Mutations at the interface between a nanobody and a tail assembly chaperone-like protein

Target, a tail assembly chaperone E/41/14-like protein from Actinomycetes (possibly one domain of it): MLTLKITGDNGFDDEVTAKPRHVLLFERVSGIPFSQLEDGISMANLYQLGHLVMKMTHPDVTPMKLSEFEETFDVLPVGGEQEPDPGHAGA

Starting nanobody: EVQLVESGGGLVQPGGSLTLSCAASGFTFSEYIMAWYRQAPGKKRELVAFINTGSFKAYMDSVKGRFTISRDNAKNSVYLQMNSLRAEDTAVYYCAAKLVDERDYSWGQGTLVTVSS

Computed backbone of the complex, before any changes:
Amino acid sequence: MLTLKITGDNGFDDEVTAKPRHVLLFERVSGIPFSQLEDGISMANLYQLGHLVMKMTHPDVTPMKLSEFEETFDVLPVGGEQEPDPGHAGA
Amino acid sequence: EVQLVESGGGLVQPGGSLTLSCAASGFTFSEYIMAWYRQAPGKKRELVAFINTGSFKAYMDSVKGRFTISRDNAKNSVYLQMNSLRAEDTAVYYCAAKLVDERDYSWGQGTLVTVSS
Repeated sequence: MLTLKITGDNGFDDEVTAKPRHVLLFERVSGIPFSQLEDGISMANLYQLGHLVMKMTHPDVTPMKLSEFEETFDVLPVGGEQEPDPGHAGA
Repeated sequence: EVQLVESGGGLVQPGGSLTLSCAASGFTFSEYIMAWYRQAPGKKRELVAFINTGSFKAYMDSVKGRFTISRDNAKNSVYLQMNSLRAEDTAVYYCAAKLVDERDYSWGQGTLVTVSS
């Protein structure tokens, strides 16, 4: 699962987790397979994902428009249940 | 203390390639988010690419498909492979590092990339 550190100009500052159902909605709305996120994603699509997750988890503090979210929030993908480090991968 | 030392900048022709390196020390490298920023003359510093602790990568739109960020936790290093360079990529490139809970990045001193005929 992917964890996002989200900080907003309104004072929001927390981590949110993109659960499988959020990822499914992102794929349907964006047309972008989530597997492309693992190989690198544009910043625009990263913010689109963050906006979708925030609308579903914190609707009371999340702008409805993606453009307003992009202007007033920062999205930072952070560690969590991540793929193994290539230098330390066992099996 | 977080210490970051960039290298690999230089003069290159349009369409050329460069690899930037950033050697890190003074912290547990595998726990840090790493990024490359750049600043062209007269412009604000802008995020070019970042890579989180799980190797999730993101790029500014204008460099996606041309630049690749990577990290090697065994060597405490982060890299930026830059291909298909354009004059607009001319800038000082900065390595940056932060923990998730930190507000601000720690910065290196920068390495100059000049793309010119």

The site centres on the target strand L76 to G79 and on target residues G40 to L46, which run from a loop into a helix. Neighbouring target strands add L2, T7 and the charged K5, D13 and E15. Numbering is sequential along each chain and follows no antibody scheme, and residues not marked as the target's belong to the nanobody.

In the starting design, CDR2 supplies most of the interface. K57 and Y59 form backbone-to-backbone hydrogen bonds with target I41, Y59 also bonds to the backbone of target M43, and N52 to that of target P77. F50 and F56 cover a hydrophobic surface made of target L2, I41, M43, L46, L76 and P77. Framework residues L47 and K64, I33 of CDR1, and V100 and D101 of CDR3 complete the footprint.

All structures and outcomes here are computed, with none measured experimentally. Each variant is built on and compared with the template, meaning the best design so far.

If G54->N is introduced, the template is predicted to be roughly matched as a binder of the target. This CDR2 glycine only grazes target Q82 and E83, and the asparagine is similarly peripheral, brushing target G79 and G80. The position appears to have room for a small polar side chain but no firm partner for it. The mutation is not kept.

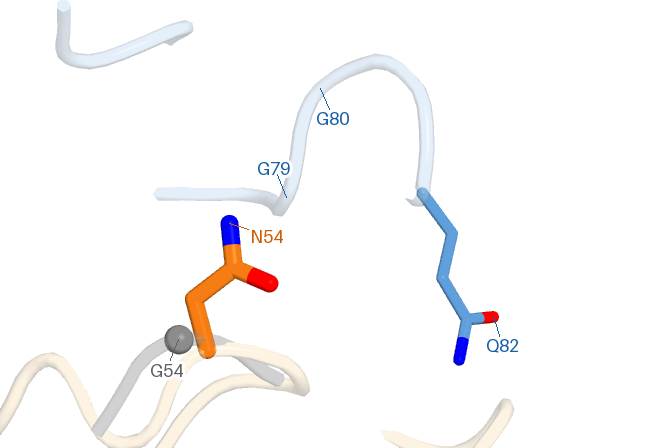
G54->N near target G79, G80 and Q82, with the old residue in gray, the new one in orange and the target's residues in blue. Here and below, any dashes link polar atoms that lie close in one sampled model; some don't hold up in repeat predictions, and the text doesn't count them.

The V100->I variant is expected to keep about the affinity of the template. Both residues lie against target K5 and V78. Isoleucine preserves the branched, hydrophobic character of valine, and its extra carbon finds no new partner, so the template stays as it is.

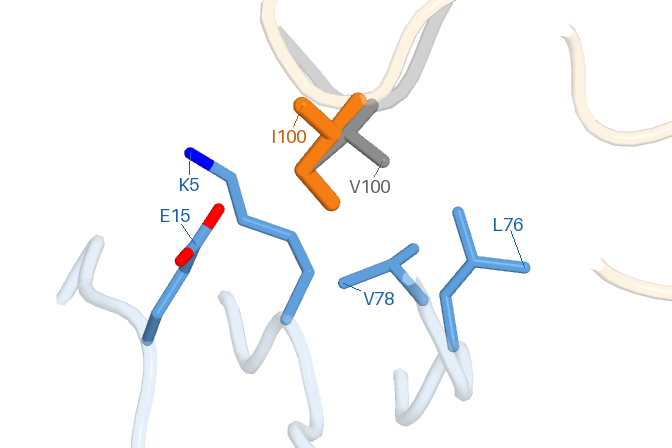
V100->I with target K5, E15, L76 and V78.

Relative to the template, Y59->L + V100->F makes the modelled interaction weaker. The variant cannot be placed reliably on the target, so its contacts are unknown. Leucine removes the ring from a residue that rests on target G40, while phenylalanine adds bulk beside target K5 and V78. Either could disturb the fit, and neither is retained.

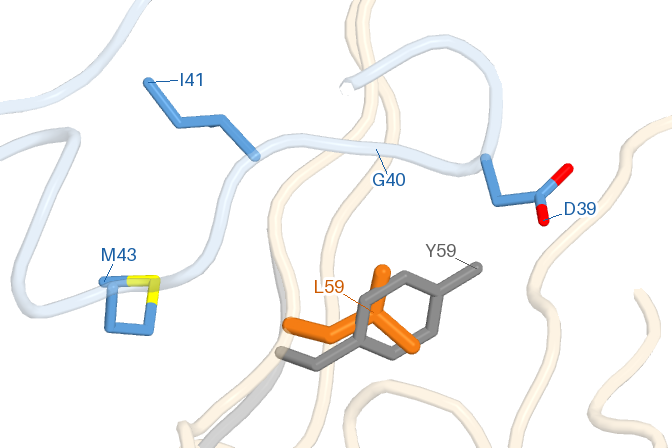
Y59->L with target D39, G40, I41 and M43.

With I33->L + S55->N in place, the target is predicted to be engaged better than by the template. Residue 33 shifts its packing from target L76 to V78. In CDR2, S55 has no lasting contact, whereas N55 just reaches target Q82. The gain comes although F50 leaves target M43 and D101 loses its salt bridge to target K5. Leucine branches farther from the backbone than isoleucine and may fit this hydrophobic strand better, but the two mutations are not separated here. Both enter the template.

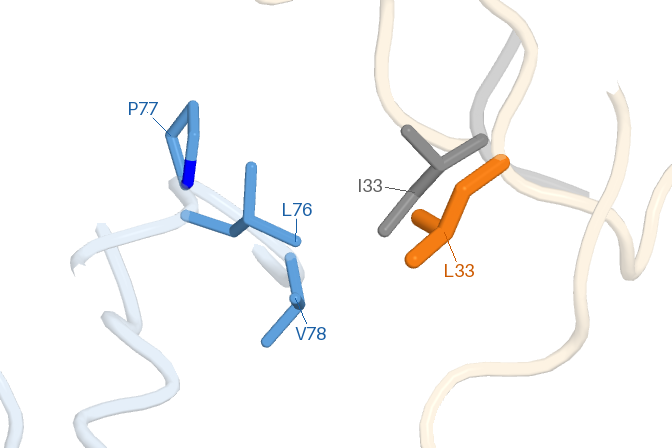
I33->L beside target L76, P77 and V78.

If Y105->W is added, the template is predicted to be outperformed. Tyrosine and tryptophan at this CDR3 position both make only glancing contact with target L76, so the contacts do not explain the gain. The larger ring might shelter the edge of the hydrophobic patch or support the loop. W105 is carried forward.

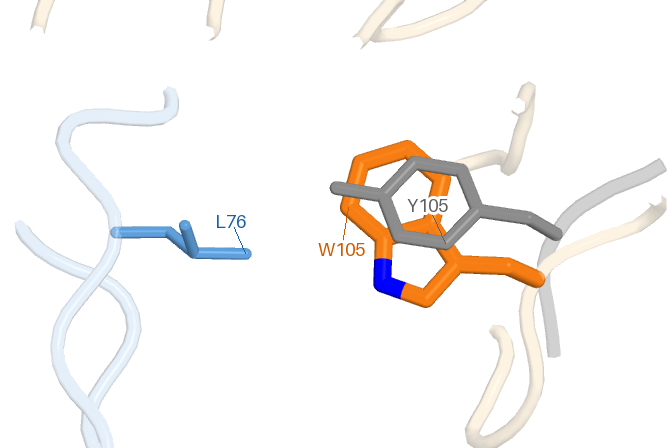
Y105->W near target L76.

The T53->S + V100->I variant is expected to lose a great deal of affinity. T53 in CDR2 lightly touches target V78, and serine, which lacks its methyl group, holds no steady contact. Residue 100 stays against target V78. Because V100->I alone is neutral in the starting design, suspicion falls on the serine, perhaps through a change in the shape of CDR2, although the template has changed since that comparison. The pair is discarded.

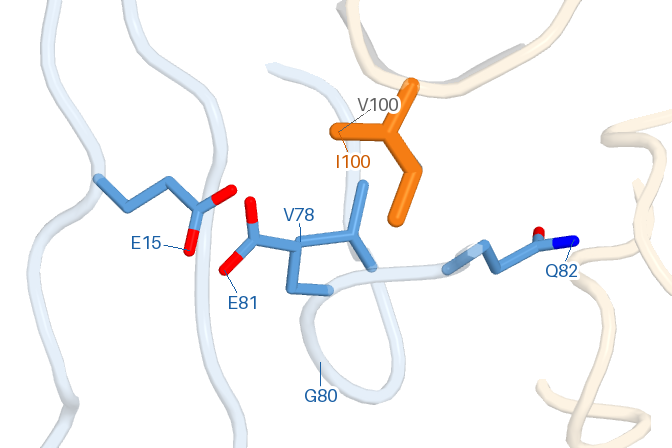
V100->I with target E15, V78 and G80 to Q82, the template overlaid on the variant's pose.

Relative to the template, D101->N makes the computed interaction neither appreciably stronger nor weaker. D101 has no salt bridge in this template, and neither it nor the asparagine contacts the target consistently, which may be why the charge is dispensable here. New hydrogen bonds join N52 to the backbone of target G80 and G54 to that of target Q82, without a net benefit. D101 stays.

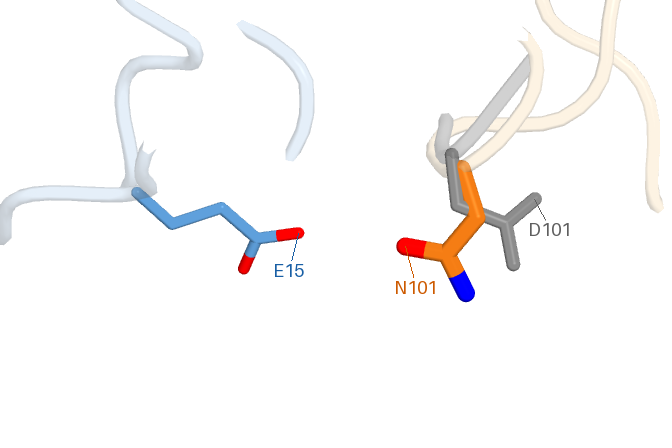
D101->N with target E15.

With N52->W + G54->K in place, the target is predicted to be engaged far worse than by the template, and no dependable binding geometry emerges. In the template, N52 bonds to the backbone of target P77 and lies against target V78, while G54 skims target E81. Tryptophan is probably too large to replace a compact amide so near the strand, and lysine adds length and charge close by. Their effects cannot be told apart, and both are dropped.

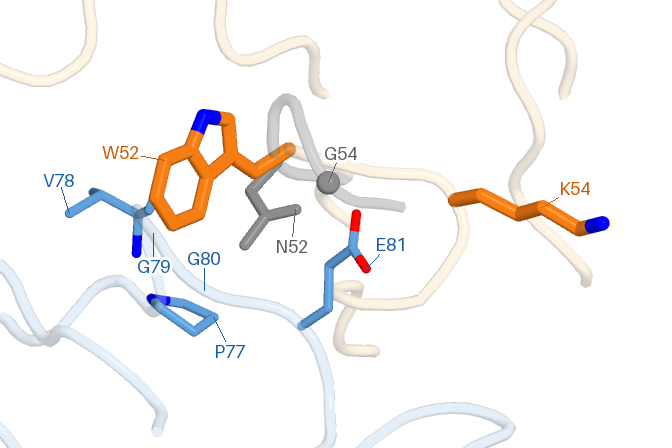
N52->W + G54->K laid onto the template's pose, with target P77 to E81.

If F50->L + Y59->I is introduced, the template is predicted to remain the better binder. F50 covers target L76 and P77, but leucine keeps only the proline. I59 preserves the tyrosine's packing against target G40 and its bonds to target I41 and M43, which are made by the main chain. Reduced hydrophobic coverage at position 50 is a plausible cause, though a cost from losing the tyrosine ring is not excluded. The template is unchanged.

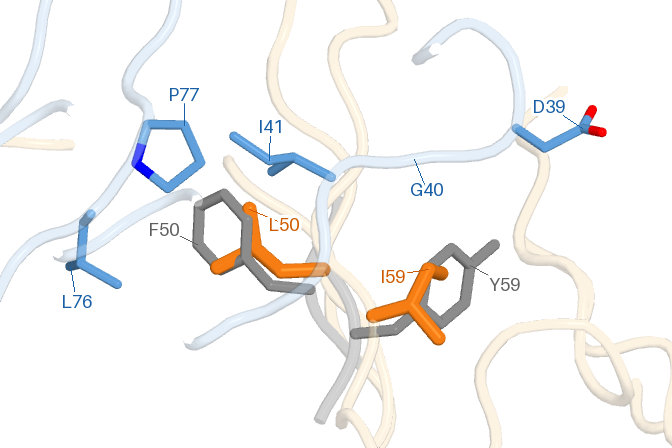
F50->L + Y59->I with target D39, G40, I41, L76 and P77.

The F56->Y + K57->Q variant is expected to lose affinity sharply. Its position on the target is uncertain. In the template, F56 sits among target L2, I41 and P77, nonpolar surroundings that may accept a hydroxyl poorly. K57 bonds to target I41 through its backbone, as glutamine could in principle, but the loss of its charge may also matter. Neither mutation is kept.

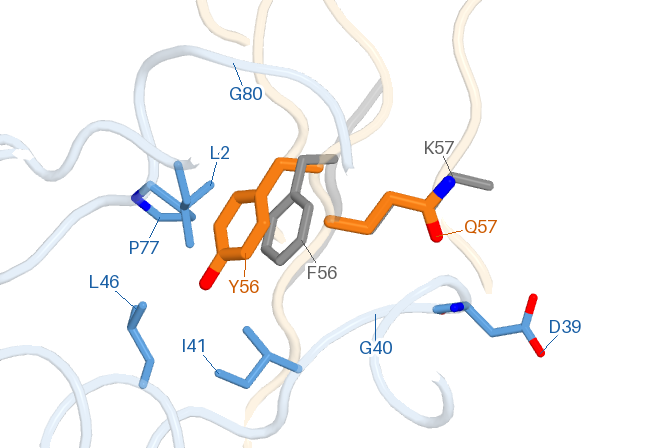
F56->Y + K57->Q laid onto the template's pose, with target residues including L2, D39, I41 and P77.

Relative to the template, N52->E + F56->L makes the predicted interaction much weaker. The modelled complex is too uncertain to assign new contacts. Glutamate is longer than asparagine and cannot ordinarily donate a hydrogen bond to a backbone carbonyl such as that of target P77. Leucine offers less surface than phenylalanine to target L2 and I41. Both may contribute, and the variant is set aside.

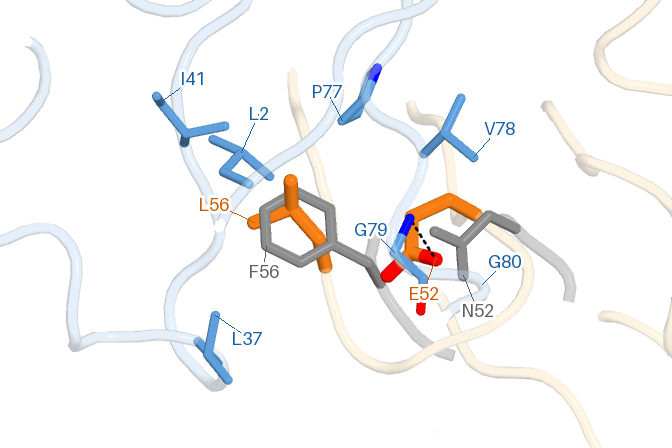
N52->E + F56->L with target L2, L37, I41 and P77 to G80.

With L33->I + V100->I in place, the target is engaged worse than by the template, according to the prediction. Back at isoleucine, residue 33 gives up target V78 and only brushes target L76, while I100 spreads from target V78 onto K5 and L76 as well. F50 gains target M43 and L46, and N52 gains a bond to the backbone of target G79. However, N52 no longer rests on target V78, nor framework D61 on target A44. The added contacts evidently do not compensate. Given the earlier neutrality of V100->I, the result suggests a preference for leucine at 33, and the template stands.

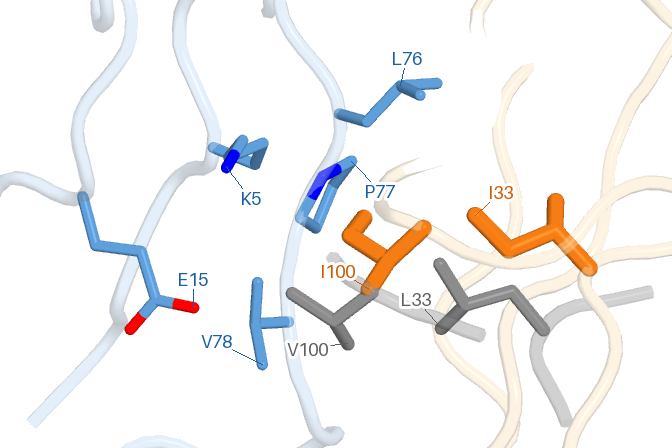
L33->I + V100->I with target K5, E15 and L76 to V78.

If N52->Y + F56->V is introduced, the template is predicted to be by far the better binder. The variant has no well-defined placement. It puts a bulky ring where asparagine meets the backbone of target P77, and a short side chain where phenylalanine spans target L2, I41 and P77. Crowding at one position and a gap at the other are both possible, and neither mutation is retained.

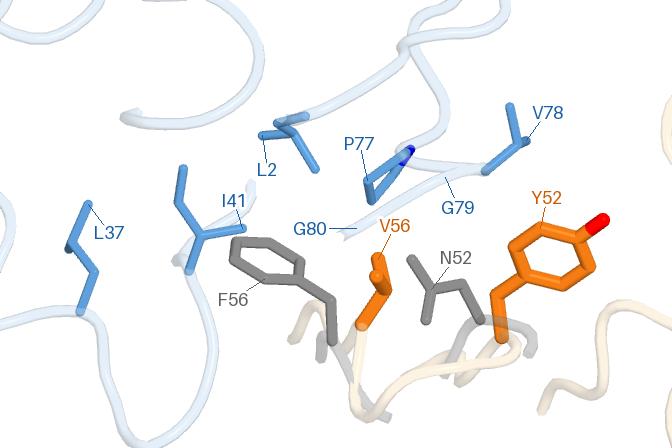
N52->Y + F56->V with target L2, L37, I41 and P77 to G80.

The L99->Y + W105->A variant is expected to lose much of the template's affinity. Residue 99 in CDR3 has no stable target contact in either form, and alanine at 105 loses the light touch on target L76. Farther away, packing disappears between N52 and target V78 and between D61 and target A44. So large an effect from peripheral residues suggests that CDR3 helps to position the rest of the binding surface, though either mutation could be responsible. The pair is dropped.

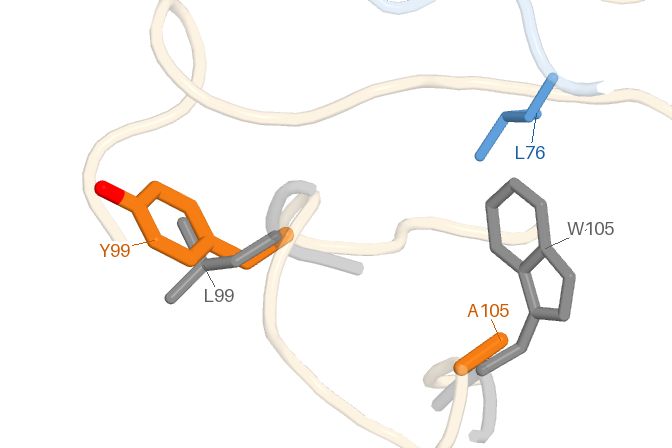
L99->Y + W105->A with target L76.

Relative to the template, N52->A + A58->V makes the modelled interaction far weaker, leaving no trustworthy pose. Alanine at 52 has no amide to offer the backbone of target P77. A58 in CDR2 lies at the fringe of target I41, M43, L46 and P77, between the backbone-bonded K57 and Y59, where a branched side chain might push the chains apart. The two explanations are not separated, and the template is kept.

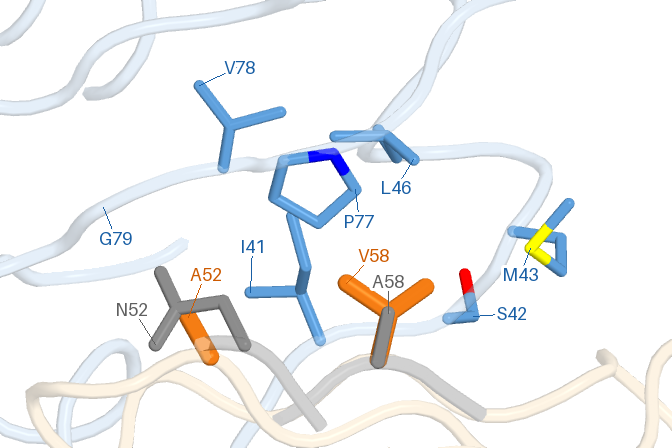
N52->A + A58->V with target I41 to M43, L46 and P77 to G79.

With F56->N + Y59->F in place, predicted engagement of the target is far worse than with the template. N56 abandons the packing against target L2, I41 and P77 and merely skims target L2 and G79. F59 keeps the contacts of the tyrosine, and K64 gains a hydrogen bond to the backbone of target G40. The likelier cause is therefore the small polar residue at 56, which leaves a hydrophobic patch poorly covered. Neither mutation is adopted.

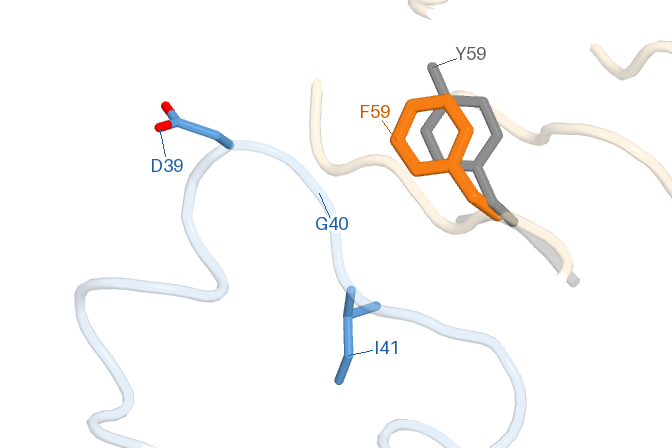
Y59->F with target D39, G40 and I41.

If E102->P + R103->N is introduced, the template is predicted to be surpassed as a binder. Neither original CDR3 residue holds a steady contact, nor does P102, and N103 only grazes target T7. The larger changes involve their neighbours: V100 now also lies against target E15, and D101 regains its salt bridge to target K5, while approaching the like-charged target D13. Proline restricts the backbone, so the pair may settle the loop in a shape that presents these neighbours better. Both mutations enter the template.

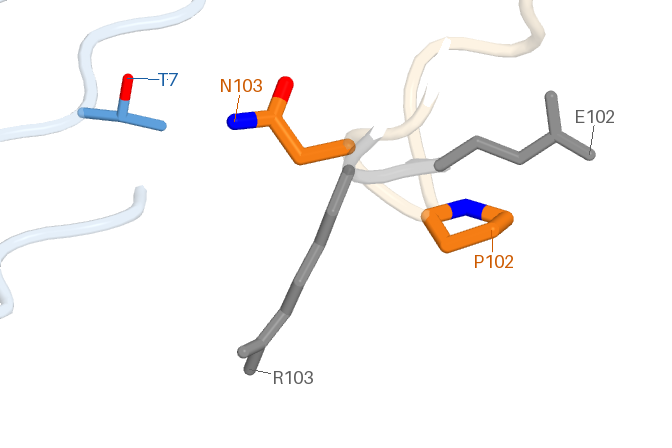
E102->P + R103->N with target T7.

The Y32->R + T53->S variant is expected to lose affinity. Residue 32 in CDR1 has no consistent contact before or after, and S53 brushes target G79 and G80 where T53 now makes no steady contact. L33, F50 and F56 gain packing against target P77, M43 and L46, respectively. In exchange, N52 loses target V78, V100 loses target E15, and D61 loses a hydrogen bond to target S42. This pattern suggests an indirect shift in how the loops sit, and the variant is not kept.

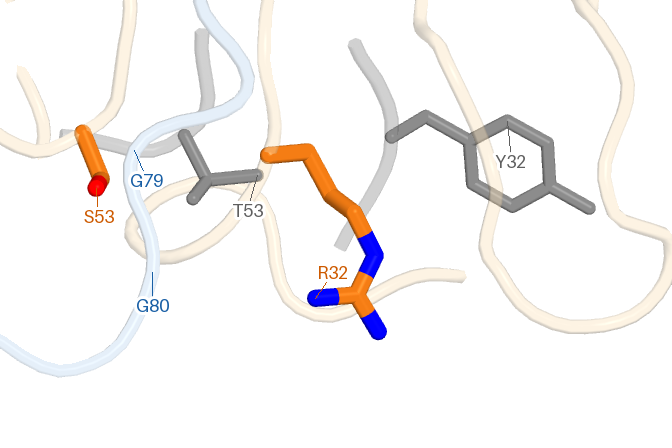
Y32->R + T53->S with target G79 and G80.

The best design overall carries I33->L + S55->N + E102->P + R103->N + Y105->W. It is predicted to bind far better than the starting nanobody, with moderate confidence in the modelled interface.

Its sequence is: EVQLVESGGGLVQPGGSLTLSCAASGFTFSEYLMAWYRQAPGKKRELVAFINTGNFKAYMDSVKGRFTISRDNAKNSVYLQMNSLRAEDTAVYYCAAKLVDPNDWSWGQGTLVTVSS

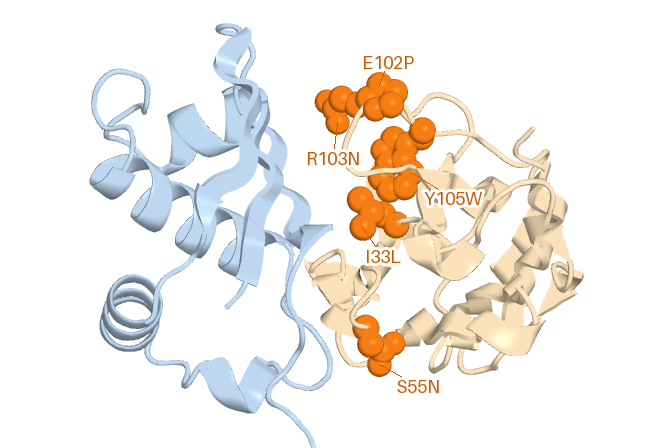
The whole final complex, with the target in pale blue, the nanobody in pale orange and the side chains that differ from the start as orange spheres.

For this target, the predictions favor a CDR2 that combines backbone hydrogen bonding with aromatic cover of the hydrophobic surface. That means a compact amide at 52 for the backbone of target P77 and G80, phenylalanine at 50 over target L76 and P77, and phenylalanine at 56 among target L2, I41 and P77. Residues 57 to 59, with a small alanine in the middle, pair with the backbone of target I41 and M43, supported by framework L47, D61 and K64. Around this core, the favored design has leucine at 33 and a small branched hydrophobe at 100, both against target V78. It also has N55, tryptophan at 105, and P102 with N103, all of which make little or no direct contact.

The predictions disfavor every variant that replaces N52 or F56, even with a residue as similar as tyrosine at 56. They also disfavor those carrying serine at 53, leucine at 50, a substitute for Y59 or alanine at 105. Each of these was tested alongside another mutation, so the individual cautions are inferences. The computed gains come from keeping the CDR2 core intact and adjusting the residues around it.